# Tuning an antibody against a ribonuclease P protein

The target is the ribonuclease P protein component of a Bacteroidales bacterium.

Target sequence: MYKFPKSERLCSKIEIAKLFSSKDGFLNYPLSVKFHVNESQSPKVKLVIVSPKKYQRLSISRNRIKRLIREAYRLNSQEIKDFSSGNKINIYFAFSFVSQQMVEFDKINIVVSKSLTRIINELKQRIENNNQIDK

Starting antibody Fv, numbered sequentially along each chain: VH: QVQLLQSGAELVRPGASVTLSCKASGYNFEKGPIHWVKQTPVRGLDWIGAFNPKRNTQASNQKVKGRAILTADKSSSTAYMELRSLTSEDSAVYYCTRLHSFFFEGVWGTGTTVTVSS VL: DVLMTQTPLSLPVSLGGQASISCRSSQSLLDSNGNNLLEWYLQKPGQSPKLLIYKADNLDSGVPDRFSGSGSGTDFTLKISRVETEDLGVYYCFQSFESQRTFGGGTKLEIK

Predicted starting complex, target first:
Amino acid sequence: MYKFPKSERLCSKIEIAKLFSSKDGFLNYPLSVKFHVNESQSPKVKLVIVSPKKYQRLSISRNRIKRLIREAYRLNSQEIKDFSSGNKINIYFAFSFVSQQMVEFDKINIVVSKSLTRIINELKQRIENNNQIDK
Amino acid sequence: QVQLLQSGAELVRPGASVTLSCKASGYNFEKGPIHWVKQTPVRGLDWIGAFNPKRNTQASNQKVKGRAILTADKSSSTAYMELRSLTSEDSAVYYCTRLHSFFFEGVWGTGTTVTVSS
Amino acid sequence: DVLMTQTPLSLPVSLGGQASISCRSSQSLLDSNGNNLLEWYLQKPGQSPKLLIYKADNLDSGVPDRFSGSGSGTDFTLKISRVETEDLGVYYCFQSFESQRTFGGGTKLEIK
């Protein structure tokens, strides 16, 4: 059916380290979100999904939550991909599941969708600020 | 990949004008302002002004207000600075730069030497 | 205008030694988001300036971790833990807090 292609997985050790040290992020419970961007002539959107043992002890539960987040991303990713392409920027982000309660797909889907929209809106605001020459 | 290529050295007389160019490549020129920086041995680096190609607006420092005209040609991705009523105080190296931002790595041009000589 | 005062003007160091450069601004550079809008640049001989540090303490991409920035508000410091020959040149602090951007006067790093 739908694939989560390797080209959309964040694998660079350097970029993952930048991402988790970034001050750019927010909480849309049950997701903690971090993001980072840079320029590219061939822009890509890449994500990493984290399900810490601290919140979900069973590996079956962690694997299920990662699968739900991947599916929600695939269903909601077109706008952020279009934004990346139109602005010629790579967009790297992390979704970390930070709840001791399991949640169903409908909740995950809403939170992923809202989180992606919020990333786009924050990036739009920063593009506008970057164009400021008067303060 | 991202580059700012500046025009060659200028030798001009006092009272004349000079126009310096800065050609951008490797990015969408409209996505951020181009800044201009003056360098002399005595004063070091001194910010001159900036031009926003998206909004077609400029800002400049008060020392060159009215003498510095900052423009751009979007079709050639080239920024321009015209500096009028030149004096020996205007002899300097002039850089164009895209300053570092959340989105963009900083990039500096190669510099243009302007010599004002009577 | 925001006055940016750098000390020292000239800093001789031994290779492998430590260097420390101070920058003081005439007003706070701390914005409402908690960011200090202070940058450090290095200009090597015959080259254009290059960004080292942004927002006071963030290394730019590709800058070695022997460089570090610190400080907040009006008082900022650049440190180099093990000076190498490639670190020689003039260091400038720069503020972008006000529309009228200003540089410090520069600090020349040179080998003893």
């Amino acid at each position: 059916m739908y694939k989560f292609p390797k080209s959309e997985r964040l694998c660079s050790k350097i970029e993952i380290a930048k991402l988790f040290s970034s001050k750019d992020g927010f909480l849309n419970y049950p997701l903690s979100v971090k993001f980072h961007v840079n320029e590219s002539q061939s822009p890509k959107v890449k994500l990493v999904i984290v399900s810490p043992k601290k919140y979900q002890r069973l590996s079956i539960s962690r694997n299920r939550i990662k699968r739900l987040i991947r599916e929600a991303y695939r269903l909601n990713s077109q706008e952020i991909k279009d934004f990346s392409s139109g602005n010629k920027i790579n967009i790297y982000f992390a979704f970390s599941f930070v709840s001791q309660q399991m949640v169903e797909f409908d909740k995950i889907n809403i939170v992923v969708s809202k989180s992606l929209t919020r990333i786009i809106n924050e990036l739009k605001q920063r593009i506008e600020n970057n164009n400021q020459i008067d303060k | 990949q991202v580059q700012l290529l500046q025009s060659g050295a200028e030798l001009v007389r006092p009272g004349a004008s000079v126009t310096l160019s800065c050609k951008a490549s490797g990015y969408n020129f409209e996505k951020g302002p181009i800044h201009w920086v003056k360098q002399t041995p005595v004063r070091g680096l001194d910010w001159i002004g900036a031009f926003n190609p998206k909004r077609n607006t400029q800002a400049s420092n008060q020392k060159v207000k009215g003498r510095a005209i900052l423009t751009a040609d979007k079709s050639s991705s080239t920024a321009y600075m015209e500096l009028r009523s030149l004096t020996s105080e205007d002899s300097a190296v002039y850089y164009c730069t895209r300053l570092h931002s959340f989105f963009f790595e900083g990039v500096w041009g190669t510099g243009t030497t302007v010599t004002v000589s009577s | 205008d925001v006055l940016m005062t750098q000390t020292p003007l000239s800093l001789p160091v031994s290779l492998g030694g430590q260097a420390s450069i101070s920058c003081r601004s005439s007003q706070s550079l701390l914005d409402s988001n908690g960011n200090n809008l202070l940058e450090w640049y290095l200009q090597k001989p015959g080259q254009s300036p290059k960004l080292l540090i942004y927002k006071a303490d963030n290394l730019d991409s590709g800058v070695p971790d022997r460089f570090s920035g610190s400080g907040s508000g009006t008082d900022f410091t650049l440190k180099i833990s093990r000076v190498e020959t490639e670190d020689l040149g003039v260091y400038y602090c720069f503020q972008s807090f006000e529309s009228q951007r200003t540089f410090g006067g520069g600090t020349k790093l040179e080998i003893k």

All structures and binding outcomes here are predictions, untested by experiment.

## 1. What does heavy K31N do in CDR-H1?

Predicted affinity is higher, and the mutation is kept. Lysine hydrogen-bonds to target N87, whereas asparagine bonds to that residue's backbone, and both make a backbone bond to target N130. The shorter amide may fit this spot better, although heavy F103 loses contact with target I127.

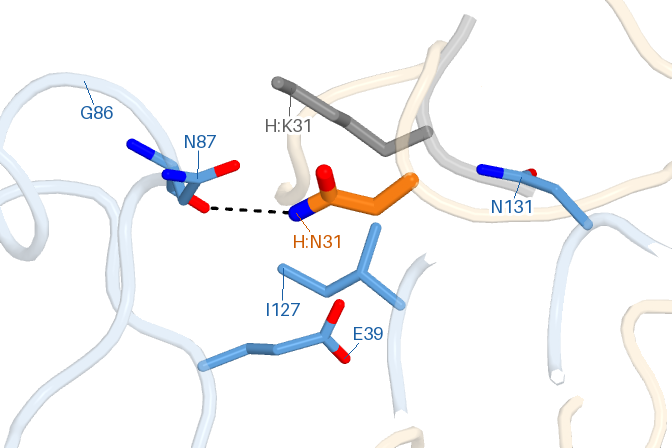
Heavy K31N, with the old side chain gray, the new one orange, and target E39, G86, N87, I127 and N131 blue. The close-ups each come from a single predicted structure, whose polar contacts are dashed; the text goes by what most predictions agree on, which may be fewer bonds.

## 2. How does heavy G26N fare?

Computed binding holds about level, so glycine stays. This CDR-H1 glycine only grazes target Q41, while asparagine packs against it and adds a hydrogen bond. An extra bond need not pay, perhaps because both partners must give up water to form it.

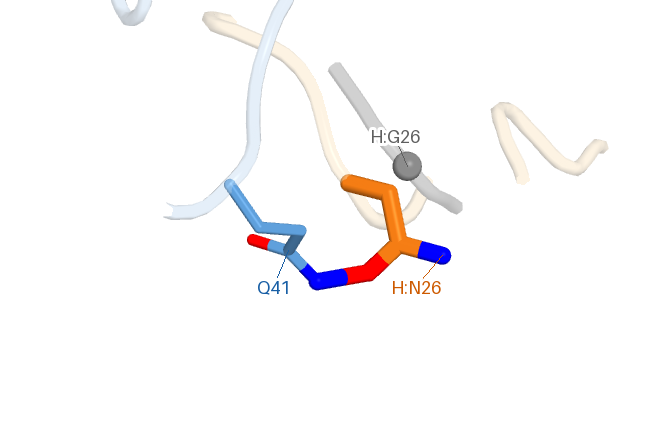
Heavy G26N beside target Q41.

## 3. Does ring size matter in light F97W?

The score hardly moves, and the mutation is dropped. Either ring at this CDR-L3 position merely brushes target K135, so the extra bulk finds little to grip.

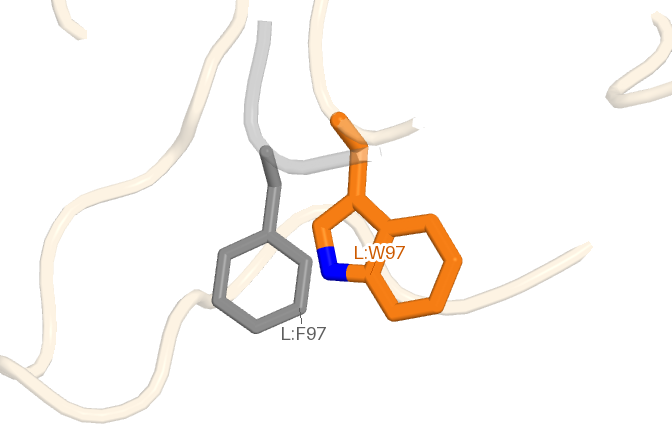
Light F97W, with no target residue close enough to draw.

## 4. What follows from heavy S101G?

Predicted affinity is about the same, and serine remains. Glycine removes this CDR-H3 residue's hydrogen bond and packing with target N130, which suggests that those contacts are dispensable.

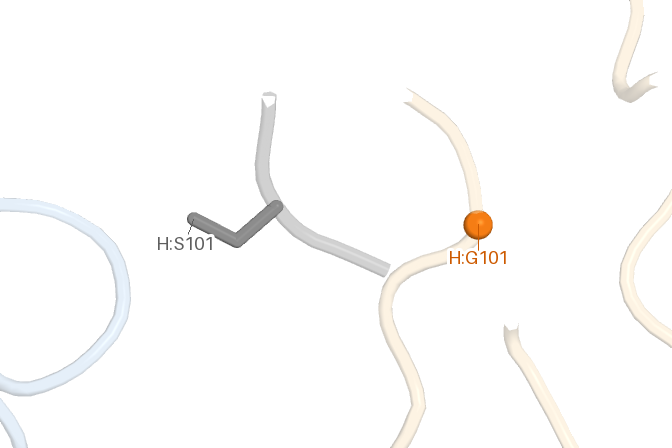
Heavy S101G, with the old binder laid onto the new pose.

## 5. What about heavy N31D + heavy F102S?

The pair underperforms in silico and is discarded. Aspartate loses the bonds to target N87 and N130 and puts a negative charge near target E39. In CDR-H3, serine still rests against target R126, as phenylalanine does. Charge repulsion is a plausible cause, but this step cannot separate the mutations.

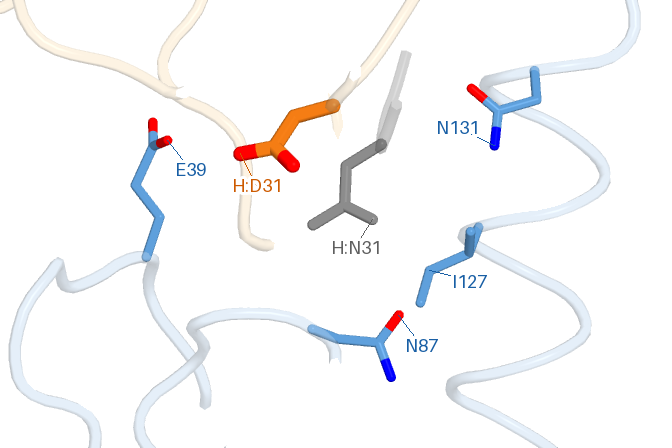
Heavy N31D among target E39, N87, I127 and N131.

## 6. How do two threonines, heavy F103T + light S96T, compare?

This variant is expected to be a weaker binder than the best design so far, so neither is kept. Heavy F103 in CDR-H3 lies against target V37, I89, L123 and R126, a largely hydrophobic patch that the small threonine scarcely reaches. In CDR-L3, light 96 and S99 both lose hydrogen bonds to target K135. Either site could explain the decline.

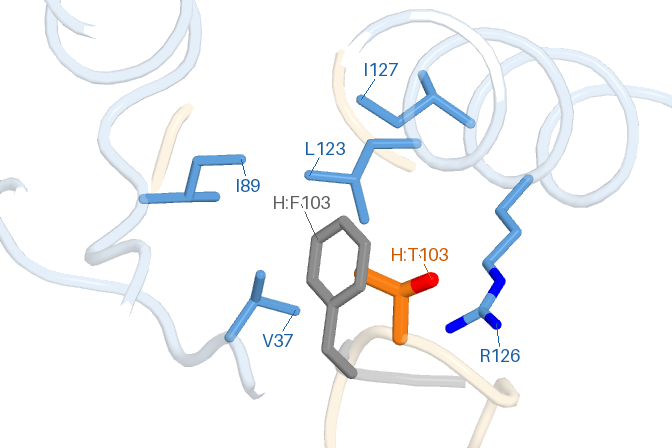
Heavy F103T facing target V37, I89, L123, R126 and I127.

## 7. Where does heavy N28Q + heavy S101M lead?

It roughly ties by the score and is set aside. Glutamine preserves CDR-H1 packing against target N87, while methionine stays against target N130 without serine's hydrogen bond. Heavy N31 also loses its bond to target N130, possibly offset by a new salt bridge between heavy K54 and target E128.

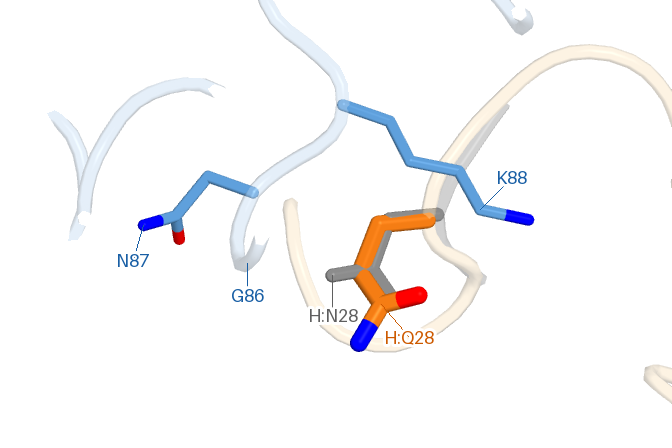
Heavy N28Q near target G86, N87 and K88.

## 8. What happens with heavy P33A?

Computed binding goes up, making this the best design so far. The CDR-H1 proline sits against target N130 and I133, whereas alanine packs against target N131 and bonds to it through the backbone. Replacing proline frees a backbone NH and relaxes the loop's geometry, which may help it meet the target helix. Light R101 also gains a bond to the backbone of target Q132.

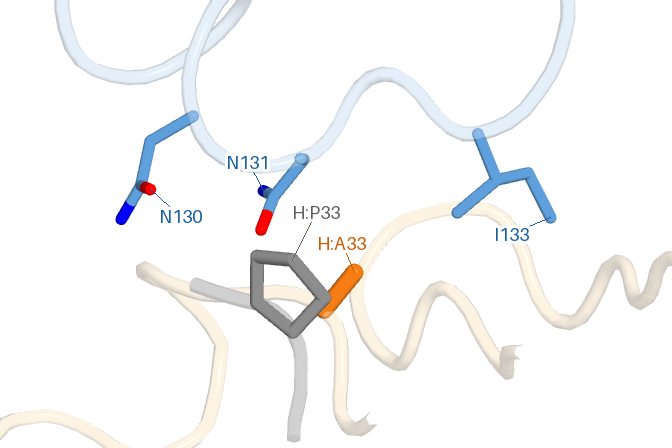
Heavy P33A with target N130, N131 and I133.

## 9. What comes of heavy N31P + heavy F102M?

Predicted affinity is far lower, and both are dropped. Proline trades contacts with target N87, I127 and N130 for a backbone bond to target N131, while heavy E30 and G32 lose their bonds to that residue. Methionine preserves the packing against target R126. That points to a disturbed CDR-H1, though proline is not tested alone.

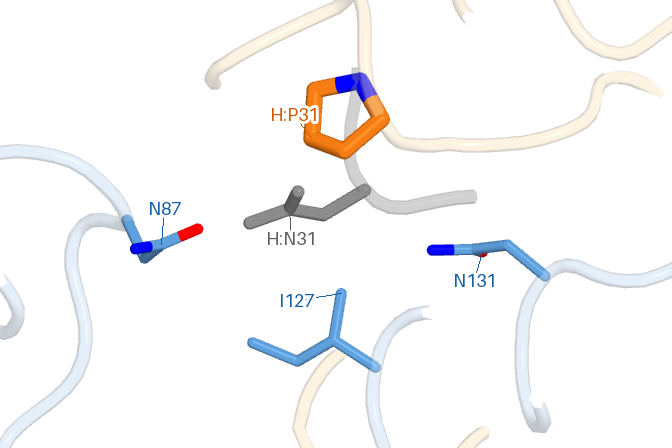
Heavy N31P near target N87, I127 and N131.

## 10. Does the charge reversal heavy E105K register?

Computed binding is essentially unchanged, so glutamate stays. Lysine might be expected to attract target E39, but either side chain at this CDR-H3 position hardly reaches it.

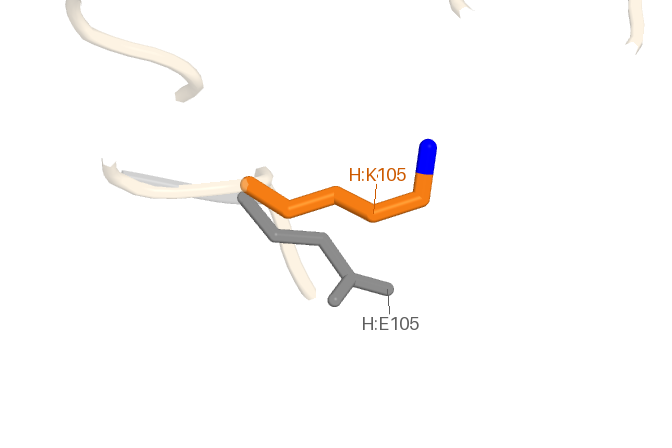
Heavy E105K, with no target residue in drawing range.

## 11. How does heavy F102P + light S96D play out?

The pair is superior by the score, and both carry forward. Aspartate keeps the backbone bond to target K135 and adds a salt bridge, a natural match for lysine. Proline gives up most contact with target R126. Elsewhere, heavy A33 gains a backbone-to-backbone bond with target N130, and heavy N52 and K54 settle against target I133 and I127, respectively. The salt bridge is an appealing explanation, but either mutation may contribute.

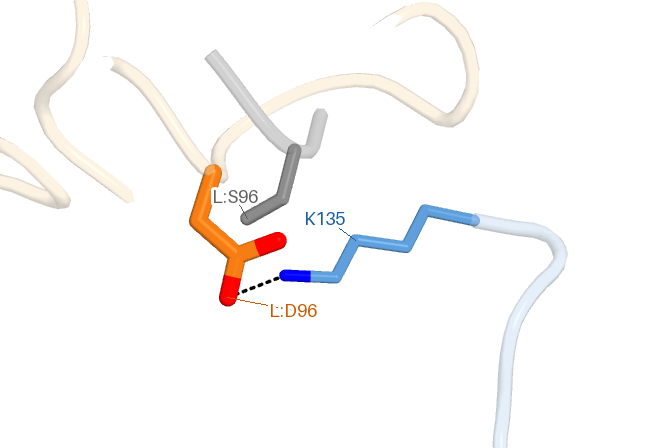
Light S96D beside target K135.

## 12. What does one methyl group do in heavy G32A?

Computed binding goes down, and glycine is retained. Both residues only skim target N130 and N131, but neighboring heavy A33 loses its backbone bond with target N130, and heavy K54 and F103 lose some packing. CDR-H1 may need a shape that glycine adopts more easily.

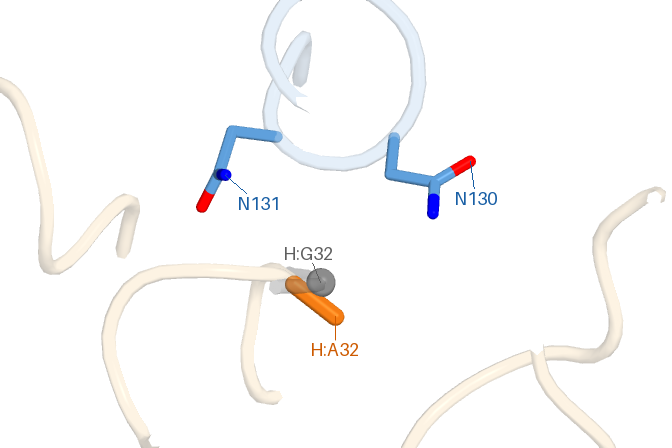
Heavy G32A next to target N130 and N131.

## 13. Does light F97Y make a difference?

The two designs perform alike in silico, so phenylalanine stays. Like tryptophan before it, tyrosine makes only glancing contact with target K135, and its hydroxyl finds no partner on the target.

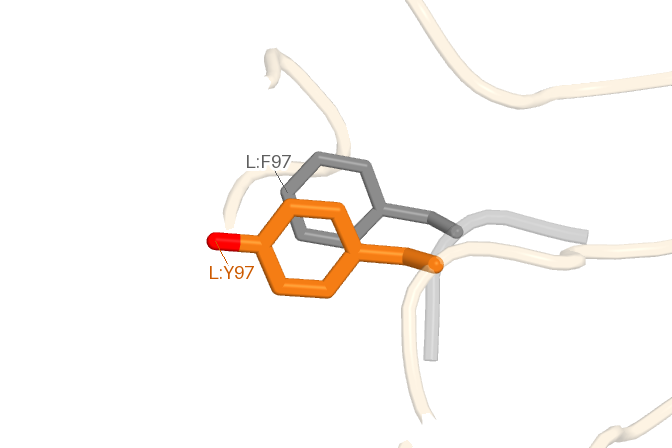
Light F97Y, with no target residue near enough to show.

## 14. What is the effect of heavy R55N + heavy R98Y?

The result is far inferior by the score and is discarded. Two salt bridges disappear: heavy R55 in CDR-H2 with target E128, and heavy R98 in CDR-H3 with target E39. Neither neutral replacement holds a lasting contact. Charge pairing probably matters here, though each bridge's share is unknown.

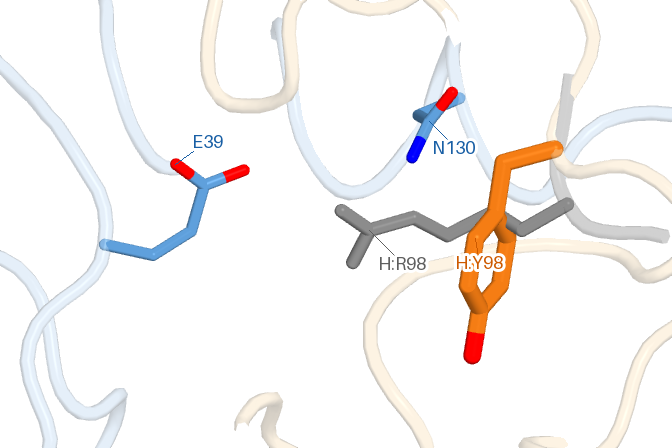
Heavy R98Y with target E39 and N130.

## 15. How does the design respond to heavy N31G?

It is expected to be a much weaker binder, so asparagine stays. Glycine loses the bonds to target N87 and N130, and heavy A33 loses its own bond to target N130. Asparagine's side chain likely both grips the target and steadies the surrounding backbone.

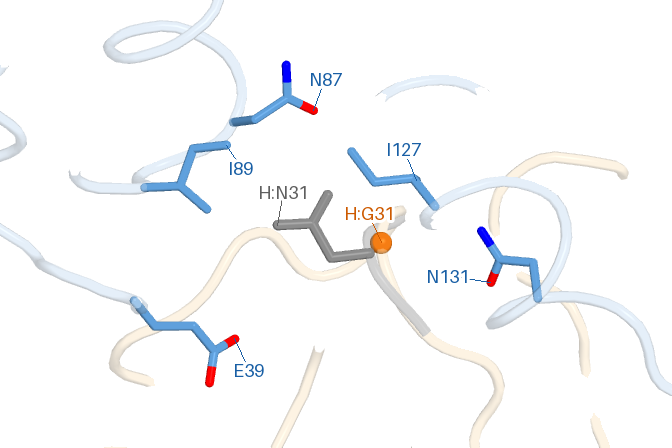
Heavy N31G among target E39, N87, I89, I127 and N131.

## 16. What does light Q100P change?

Predicted affinity stays about level, and the mutation is left behind. Neither residue at this CDR-L3 position keeps in touch with the target. Neighboring light S99 switches its hydrogen bond from the backbone of target K135 to that of target I133, apparently an even trade.

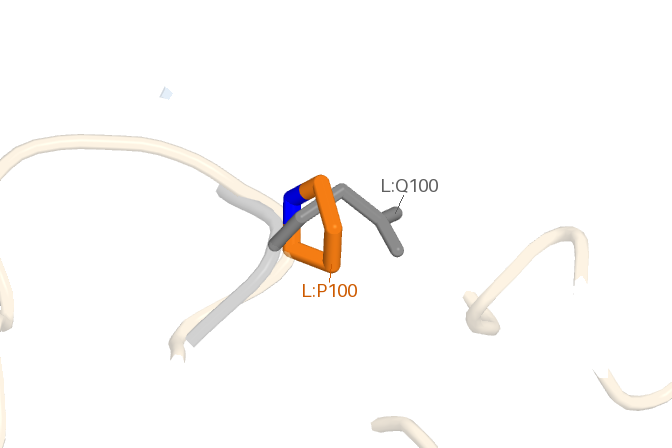
Light Q100P, too far from the target for any of its residues to appear.

## 17. How does heavy N52E + heavy T57S do in CDR-H2?

It underperforms by a wide margin in silico and is not adopted. Glutamate still meets target I133 but loses asparagine's packing and hydrogen bond with target N131. Heavy A33 also loses its hold on target N130 and N131. Heavy 57 only grazes target I133 either way, so N52E is the likelier cause, though it is not isolated.

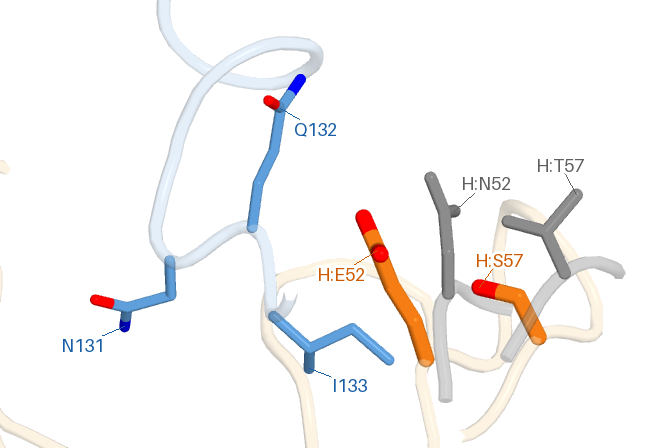
Heavy N52E + heavy T57S near target N131, Q132 and I133.

## What this target wants

The best design overall carries heavy K31N + heavy P33A + heavy F102P + light S96D. Its predicted affinity is far higher than the starting design's, and its interface is modelled with confidence.

Final sequence: VH: QVQLLQSGAELVRPGASVTLSCKASGYNFENGAIHWVKQTPVRGLDWIGAFNPKRNTQASNQKVKGRAILTADKSSSTAYMELRSLTSEDSAVYYCTRLHSPFFEGVWGTGTTVTVSS VL: DVLMTQTPLSLPVSLGGQASISCRSSQSLLDSNGNNLLEWYLQKPGQSPKLLIYKADNLDSGVPDRFSGSGSGTDFTLKISRVETEDLGVYYCFQDFESQRTFGGGTKLEIK

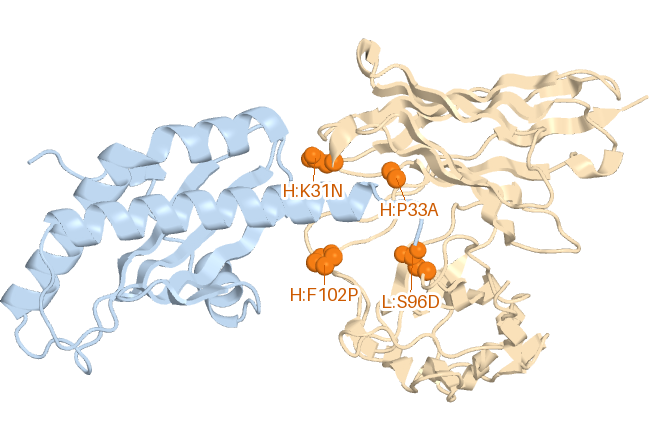
The final complex, with the target pale blue, the binder pale orange and the mutated side chains as orange spheres.

The predictions favor a hydrogen-bond network around target N130 and N131. Asparagines at heavy 31 and 52 reach the backbones of target N87 and N131, while glycine at heavy 32 and alanine at heavy 33 appear to let CDR-H1 use its own backbone.

They also favor aromatic rings at heavy 103, against target F35, V37 and L123, and at heavy 104, against target R126 and I127, although the latter is never varied. Complementary charges complete the site: arginines at heavy 55 and 98 for target E128 and E39, and aspartate at light 96 for target K135.

Computed binding argues against glycine at heavy 31 and alanine at heavy 32. Paired mutations also cast doubt on aspartate or proline at heavy 31, glutamate at heavy 52, a small residue at heavy 103, and removing both arginines. The substitutions tried at heavy 26, 28, 101 and 105 and light 97 and 100 make little predicted difference.